# Substitutions in a nanobody against a HIT domain-containing protein

The target is a HIT domain-containing protein from Methanobacteriales.

Target sequence: MGGLGVKFDGYGFGKYLYERKRWVVFLAPNQSNLGTCVVVLKRREEFLGNLKKDEWDEMLLIISELENAVREAFGAAMFNWGVLLNSFYRENTSPPQLHWHFIPRYRNEVVVNGEVFDDPFFGYMRPRPPRNISEETLQEIRNKMLAWIKR

Starting nanobody, numbered sequentially rather than by an antibody scheme: EVQLVESGGGLVEAGGSLRLSCVASGLTWLVQSLAWFRQVPGQEREFVSHISVKKGTTYYADSVKGRFTISRDNAKNAMYLQMNELKPDDTAVYYCAAAGSSISNISRPSNYDFWGQGTQVTVSS

Structure prediction before any mutation:
Amino acid sequence: MGGLGVKFDGYGFGKYLYERKRWVVFLAPNQSNLGTCVVVLKRREEFLGNLKKDEWDEMLLIISELENAVREAFGAAMFNWGVLLNSFYRENTSPPQLHWHFIPRYRNEVVVNGEVFDDPFFGYMRPRPPRNISEETLQEIRNKMLAWIKR
Amino acid sequence: EVQLVESGGGLVEAGGSLRLSCVASGLTWLVQSLAWFRQVPGQEREFVSHISVKKGTTYYADSVKGRFTISRDNAKNAMYLQMNELKPDDTAVYYCAAAGSSISNISRPSNYDFWGQGTQVTVSS
């Protein structure tokens, strides 16, 4: 019993990538940083401090999987991780749901499906405009990452 | 994962009606888009109808406009397709599909993350 969440609620985290027992992983709709994901807890929960031991243990596995996938698929140089719940509190349209942002960072340009991805502010946390990419490119990003993630 | 199970298919005479149901289980709270597709053997899956979870906005393929009505019941994790004035050309396996994101190209099957196993609709002439 994960509490809430047995009904359609319309949460939009992105394109489904894969899941494990306690977490589900999406590719974020905004791909300004190539391979950006959202890792969403399956149990309804707002607060990071309320995570259970087995949820933390599995998060460690997912961190390893995602970092390896973007490193191998795209040559990511380092990673930013954060729990950033701002939109839930600003918009107040859905109960907050605990999730991690995973943001790969790159020293060099990467080309996926003919589209060029860069990181001109590597080493800094500077806002970038949202990047709309084609659905074909999003699917190719997904396929390349999944090649490095065990079933 | 979101599991989708279709029901309500069957054999019906031309001009008749059927109502299809799709019941979801699992991580249903992550679903933002719902759709029906259909497939005739040897052909690609064809878009039938789409409904957004939040706003309830509906879209229909031209071939079914005015005859089919999509709806959803968020509290029951269900989506429905009311099919009226059925034609032999409507014969197909009907699939329920779902996605965790808003979709700009709603007619493309690859944009949907989760699929049911399908239910057969056969319209006799």
């Amino acid at each position: 019993m994960g509490g809430l969440g047995v009904k359609f609620d319309g949460y939009g985290f992105g394109k489904y990538l894969y899941e494990r027992k306690r977490w589900v992983v999406f590719l974020a709709p905004n791909q300004s940083n190539l391979g950006t994901c959202v890792v969403v807890l399956k149990r309804r929960e707002e607060f990071l401090g309320n995570l259970k031991k087995d949820e933390w243990d599995e998060m460690l596995l997912i961190i390893s999987e995602l970092e390896n996938a973007v490193r191998e698929a795209f040559g990511a140089a380092m990673f930013n991780w954060g729990v950033l719940l701002n939109s839930f509190y600003r918009e107040n349209t859905s109960p907050p749901q605990l999730h991690w942002h995973f943001i790969p960072r790159y020293r060099n340009e990467v080309v996926v499906n003919g589209e060029v991805f860069d990181d001109p502010f590597f080493g800094y946390m500077r806002p970038r405009p949202p990047r709309n990419i084609s659905e074909e490119t999003l699917q190719e990003i997904r396929n390349k990452m999944l090649a490095w993630i065990k079933r | 994962e979101v599991q989708l199970v279709e029901s309500g298919g069957g054999l019906v005479e031309a001009g008749g009606s059927l109502r299809l149901s799709c019941v979801a289980s699992g991580l249903t709270w992550l679903v933002q888009s719902l759709a029906w597709f259909r497939q005739v053997p040897g052909q690609e899956r064809e878009f039938v109808s789409h409904i957004s979870v939040k706003k309830g906005t509906t879209y229909y393929a031209d071939s079914v406009k005015g005859r089919f009505t999509i709806s959803r019941d968020n509290a029951k994790n269900a989506m429905y397709l009311q099919m009226n004035e059925l034609k032999p050309d409507d014969t197909a396996v009907y699939y329920c599909a779902a996605a965790g994101s808003s979709i700009s190209n709603i007619s493309r099957p690859s944009n949907y993350d989760f699929w049911g196993q399908g239910t057969q609709v056969t319209v006799s002439s």

All structures and effects on binding are computed, so they are plausible estimates and not measurements.

## 1. p.Trp29Gly and p.Asn111Tyr

With the starting nanobody as the template, what follows from p.Trp29Gly in its CDR1 loop and p.Asn111Tyr in CDR3?

The variant is far less likely to bind, by the model. In the template, binder Trp29 lies against target residues including Tyr11, Lys42, Arg44 and Gln97, while binder Asn111 hydrogen-bonds to target Glu135. Glycine removes the whole indole ring, and tyrosine replaces a compact amide with a bulky ring. Either could matter, but the variant cannot be placed reliably on the target, so its contacts are unknown.

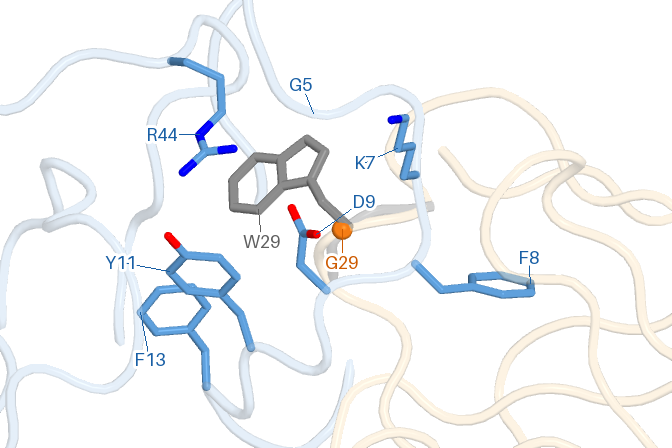
p.Trp29Gly overlaid on the template's pose near target Tyr11 and Arg44, with the old side chain gray, the new residue orange and the target blue. Throughout, dashed lines are the polar contacts of just the one model drawn; the text follows the consensus of the predictions, so the two can differ.

## 2. p.Val53Ile and p.Phe114Tyr

How does the binder respond to p.Val53Ile in CDR2 and p.Phe114Tyr in CDR3?

It ranks far worse. In the template, binder Val53 touches target Phe8 and Gly10, and binder Phe114 rests on target Tyr16. The substitutions add only a carbon and a hydroxyl, yet no dependable binding arrangement emerges. One site may have little spare room, though the contacts do not establish this.

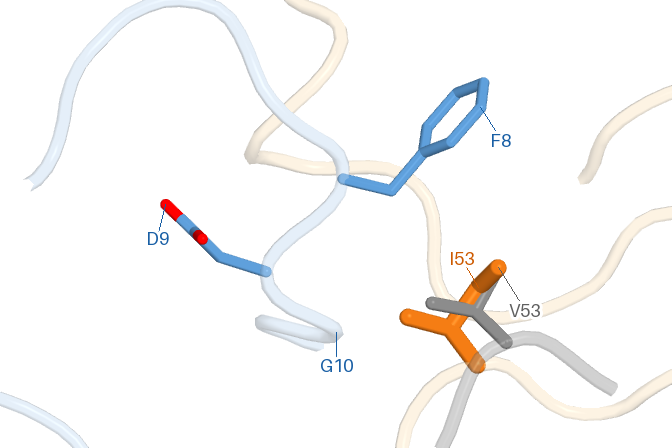
p.Val53Ile beside target Phe8, Asp9 and Gly10.

## 3. p.Thr28Phe and p.Trp29Phe

What happens when CDR1 takes both p.Thr28Phe and p.Trp29Phe?

The result is a large predicted loss. Binder Thr28, which touches target Phe8, becomes much bulkier. Binder position 29 stays aromatic, but a single ring may not span the surface that tryptophan covers. With the variant's placement uncertain, neither explanation can be singled out.

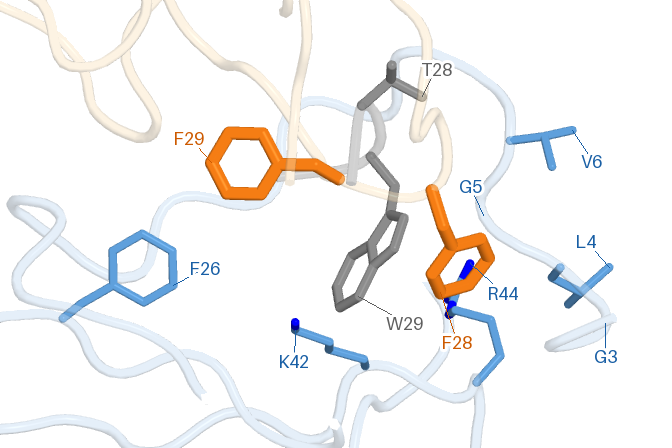
p.Thr28Phe and p.Trp29Phe overlaid on the template's pose, with target Val6, Phe26, Lys42 and Arg44.

## 4. p.Thr28Lys, p.Asp113Asn and p.Phe114Arg

What is the effect of p.Thr28Lys in CDR1 with p.Asp113Asn and p.Phe114Arg in CDR3?

This variant is far inferior by the score, and its orientation is unresolved. In the template, binder Asp113 forms a salt bridge with target Lys15, which neutral asparagine cannot reproduce. Long cationic side chains also replace residues lying against target Phe8 and Tyr16. All three substitutions make the binder more positive, plausibly a poor match near target Lys7 and Lys15.

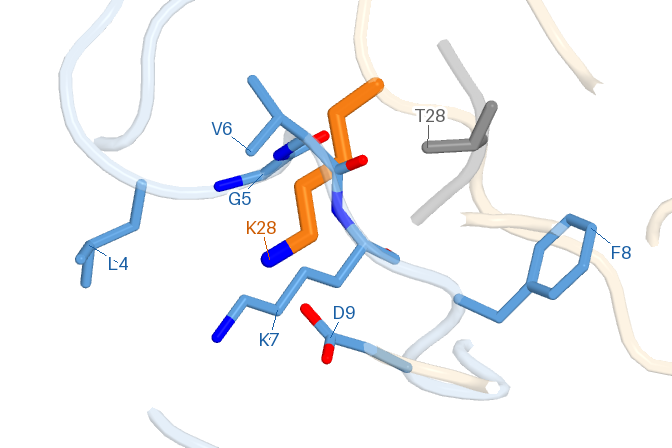
p.Thr28Lys superposed on the template's pose, alongside target Leu4 through Asp9.

## 5. p.Leu27Ser and p.Phe114Tyr

Where does p.Leu27Ser in CDR1, paired with p.Phe114Tyr in CDR3, leave the design?

It ranks far worse than the template, with no trustworthy model of the complex. Binder Leu27 offers a nonpolar surface to target Val24 and Lys42, which small, polar serine would largely give up. Binder Tyr114 also appears in variant 2, making it suspect, but neither variant isolates it.

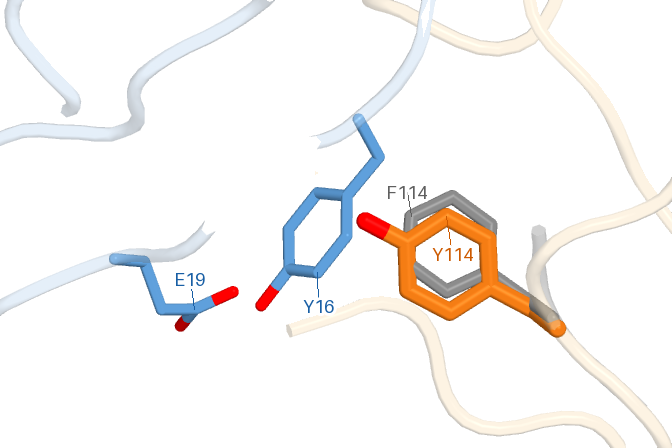
p.Phe114Tyr overlaid on the template's pose near target Tyr16 and Glu19.

## 6. p.Thr28Phe and p.Trp29Gly

How does CDR1 fare with p.Thr28Phe and p.Trp29Gly?

By the model, binding becomes far less likely. The binder exchanges a small residue on target Phe8 for a large one and gives up the broad contact surface of Trp29. No convincing fit is found, which suggests that a ring at position 28 cannot stand in for the neighbouring indole.

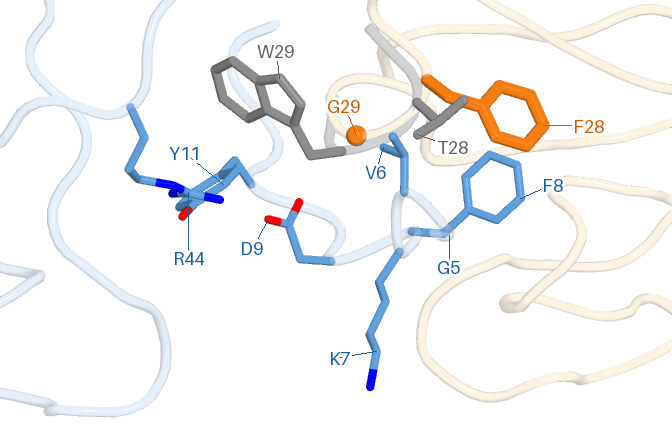
p.Thr28Phe and p.Trp29Gly with target Phe8, Tyr11 and Arg44.

## 7. p.Thr28Val, p.Ser33Thr and p.Ser104Thr

What comes of p.Thr28Val and p.Ser33Thr in CDR1 with p.Ser104Thr in CDR3?

The modelled interface improves, and this variant becomes the template. Binder Val28 has a methyl where threonine has a hydroxyl, and it touches target Val6 and Lys7 as well as Phe8. Binder position 33 has no consistent target contact before or after. Binder Thr104 keeps the backbone hydrogen bond to target Glu135 but lacks serine's side-chain bond.

Elsewhere, binder Lys54 gains a hydrogen bond to target Ser94, and binder Asn77 gains one to the backbone of target Lys7. Broader nonpolar contact at position 28 is a plausible reason for the gain, though the three substitutions cannot be separated.

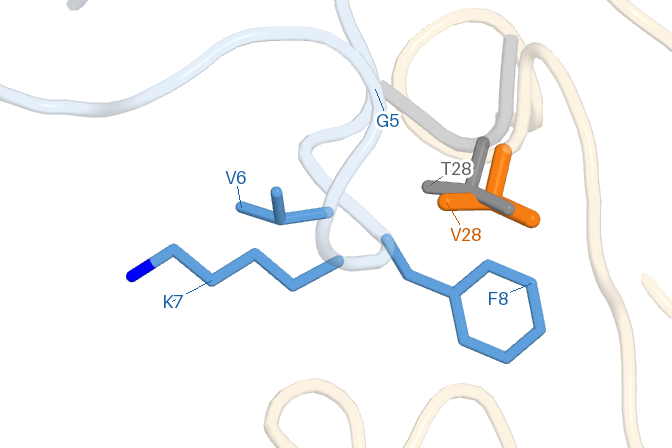
p.Thr28Val next to target Val6, Lys7 and Phe8.

## 8. p.Val31Glu, p.Gln32Leu and p.Asn105Arg

How does this template respond to p.Val31Glu and p.Gln32Leu in CDR1 plus p.Asn105Arg in CDR3?

The predicted loss is large, and the binder's position becomes uncertain. In the template, binder Val31 touches target Phe8, binder Gln32 touches target Gly12, and the backbone of binder Asn105 bonds to target Glu135. Glutamate would put a charge against an aromatic ring and near target Asp9. That is probably costly, but the other substitutions may contribute.

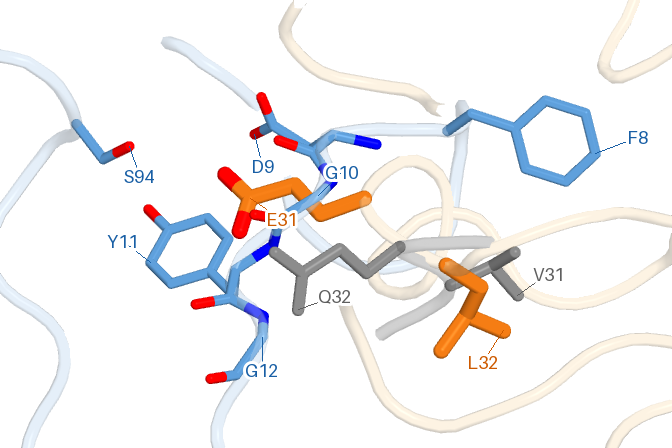
p.Val31Glu and p.Gln32Leu superposed on the template's pose, with target Phe8 through Gly12 and Ser94.

## 9. p.Gly100Met and p.Asn105Arg

What do p.Gly100Met and p.Asn105Arg do together in CDR3?

The variant is superior by the score, and both substitutions enter the template. Binder position 100 trades a backbone hydrogen bond with target Gly14 for contact with target Tyr16 and Phe26, whose rings suit flexible, nonpolar methionine. Binder Arg105 keeps the backbone bond to target Glu135, lies along that residue and adds a salt bridge to target Glu136.

Binder Gln32 also gains a hydrogen bond to the backbone of target Gly10, while binder Val31, Lys54 and Asn74 lose hydrogen bonds. The additions apparently outweigh the losses. Since Arg105 is tolerated here, the CDR1 substitutions are the likelier cause of the loss in variant 8.

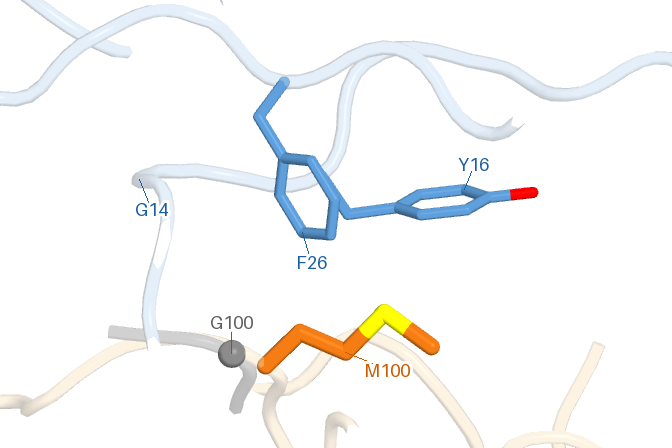
p.Gly100Met with target Gly14, Tyr16 and Phe26.

## 10. p.Arg108Lys and p.Phe114Arg

What if CDR3 carries p.Arg108Lys and p.Phe114Arg?

The modelled interface deteriorates sharply. Binder Lys108 keeps its charge but loses the salt bridge to target Glu136, perhaps for want of arginine's reach. Binder Arg114 forms a salt bridge with target Glu19 in place of the aromatic contact with target Tyr16. CDR1 contacts also change, with binder Trp29 losing its hold on target Lys7 and Asp9. Neither the new charge pair nor added framework contacts appear to compensate.

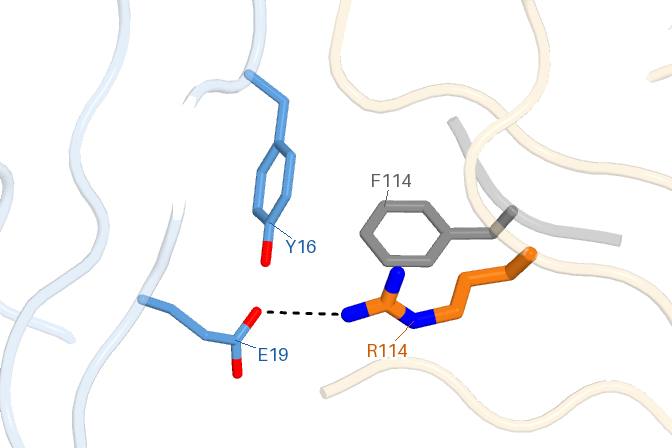
p.Phe114Arg beside target Tyr16 and Glu19.

## 11. p.Arg105Lys and p.Asp113Thr

How does a variant with p.Arg105Lys and p.Asp113Thr in CDR3 compare?

It ranks worse. Binder Lys105 preserves the salt bridge to target Glu136 but no longer engages target Glu135. Binder Thr113 still touches target Tyr16, but without a charge it loses the salt bridge to target Lys15. Binder Gln32 and Asn111 lose hydrogen bonds too. The thinner polar network probably explains the decline, despite some new framework contacts.

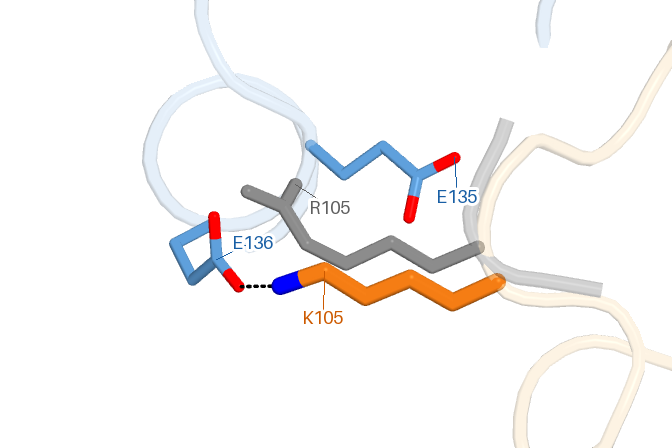
p.Arg105Lys near target Glu135 and Glu136.

## 12. p.Val28Phe and p.Trp29Gly

What do p.Val28Phe and p.Trp29Gly in CDR1 mean for the current template?

They bring a large predicted loss. Binder Phe28 keeps valine's contacts and adds target Gly5. Binder Gly29 still makes backbone hydrogen bonds to target Gly10 and Tyr11, with Leu4 replacing Lys7 as a further partner. However, tryptophan's packing against target residues such as Tyr11, Lys42 and Gln97 disappears. Backbone pairing alone seems insufficient here.

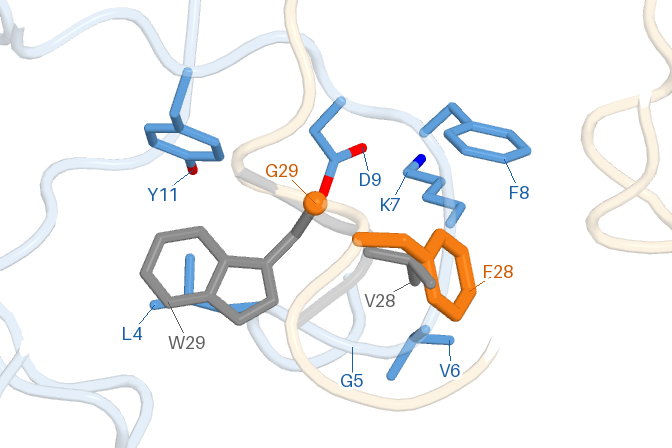
p.Val28Phe and p.Trp29Gly alongside target Leu4 through Asp9 and Tyr11.

## 13. p.Leu27Glu and p.Val53Arg

What results from p.Leu27Glu in CDR1 and p.Val53Arg in CDR2?

The model finds this variant far less likely to bind and cannot settle on its placement. In the template, binder Leu27 rests against target Lys42, and binder Val53 against target Phe8. Glutamate could in principle pair with the lysine, but leucine may be using its hydrocarbon stem. Arginine may be too long and polar for the site by target Phe8.

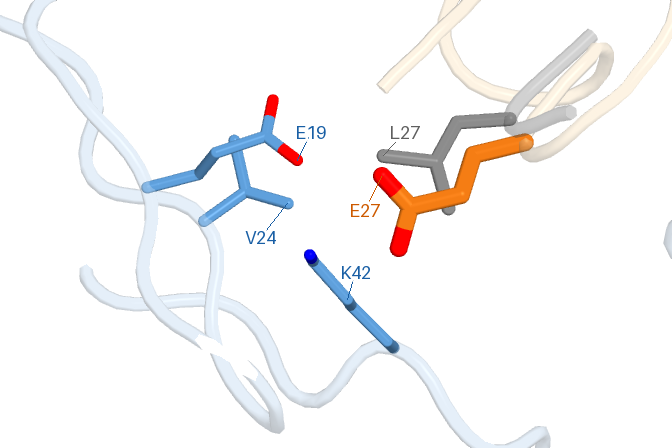
p.Leu27Glu overlaid on the template's pose, with target Glu19, Val24 and Lys42.

## 14. p.Val28Phe, p.Thr104Ser and p.Arg105Asn

What happens with p.Val28Phe in CDR1 and the CDR3 reversions p.Thr104Ser and p.Arg105Asn?

The variant is inferior by the score. Binder Phe28 touches the same target residues as valine, while neighbouring Trp29 loses contact with target Gly5 and its backbone bond to target Lys7. Binder Ser104 and Asn105 retain their backbone bonds to target Glu135, but arginine's packing there and its salt bridge to target Glu136 vanish. Both the missing charge pair and a disturbed CDR1 could contribute.

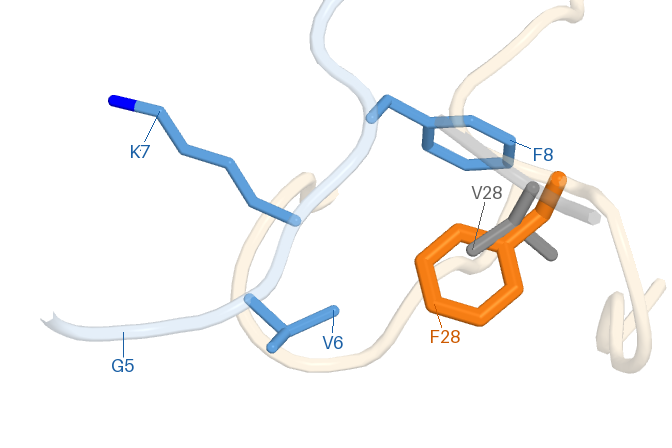
p.Val28Phe beside target Gly5 through Phe8.

## 15. p.Val28Ile and p.Ile103Leu

How does the design fare with p.Val28Ile in CDR1 and p.Ile103Leu in CDR3?

There is a predicted gain, and the template takes both substitutions. Binder Ile28 meets target Val6, Lys7 and Phe8, as valine does. Binder position 103 only grazes target Glu135 with either side chain, but adjacent Thr104 gains a side-chain hydrogen bond to that glutamate. This bond or a snugger fit at position 28 may help, though such similar contacts leave the cause open.

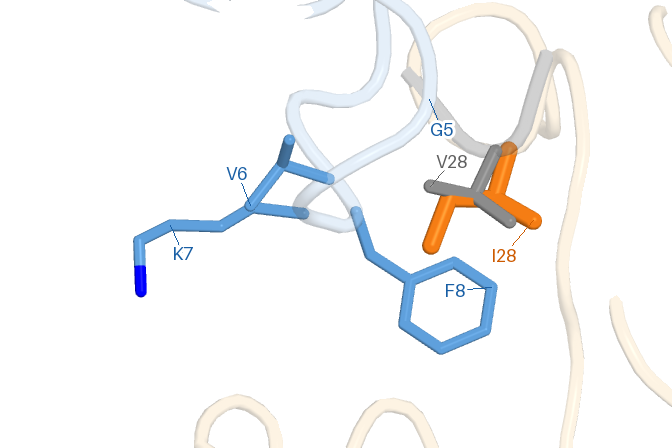
p.Val28Ile with target Val6, Lys7 and Phe8.

## 16. p.Trp29Leu and p.Thr104Tyr

What is the outcome of p.Trp29Leu in CDR1 with p.Thr104Tyr in CDR3?

The variant ranks far worse, and no reliable complex is predicted. Leucine is hydrophobic but lacks the wide, flat ring that binder Trp29 sets against target Tyr11, Lys42 and Arg44. Tyrosine carries its hydroxyl much farther out than binder Thr104 does, which could break the hydrogen bond to target Glu135. Either change could account for the loss.

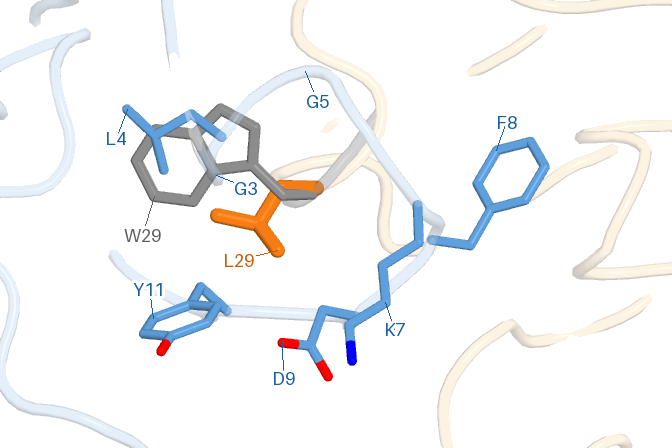
p.Trp29Leu near target Lys7, Phe8, Asp9 and Tyr11.

## What the predictions favor

Variant 15 is the best design overall. It ranks far better than the start and has a confidently predicted interface. It carries p.Thr28Ile, p.Ser33Thr, p.Gly100Met, p.Ile103Leu, p.Ser104Thr and p.Asn105Arg.

Final sequence: EVQLVESGGGLVEAGGSLRLSCVASGLIWLVQTLAWFRQVPGQEREFVSHISVKKGTTYYADSVKGRFTISRDNAKNAMYLQMNELKPDDTAVYYCAAAMSSLTRISRPSNYDFWGQGTQVTVSS

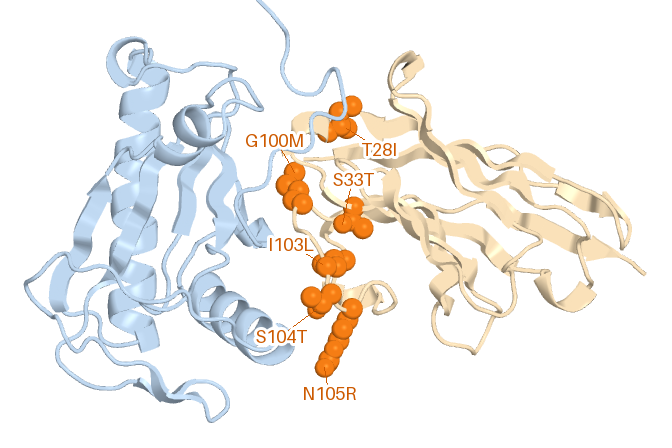
The whole final complex, with the target pale blue, the binder pale orange and side chains that differ from the start as orange spheres.

Every variant combines substitutions, so preferences at single positions are inferences. Along the target loop from Val6 to Phe13, the predictions favor a largely hydrophobic CDR1 that also hydrogen-bonds to the target backbone. Binder Trp29 is central, with a branched aliphatic residue such as isoleucine at 28 and leucines at 27 and 30. Binder Val31, Leu34 and Val53 give target Phe8 nonpolar surroundings.

In CDR3, the predictions favor binder Met100 against target Tyr16 and Phe26, and binder Phe114 against target Tyr16. Polar pairings complete the interface: binder Thr104 and Asn111 with target Glu135, binder Arg105 and Arg108 with target Glu136, and binder Asp113 with target Lys15.

On the binder, the predictions argue against shrinking Trp29, placing charges around target Phe8, or replacing Leu27, Asp113 or Phe114. They also discourage aromatic rings at 28 or 104, and lysine as a stand-in for arginine at 105 or 108.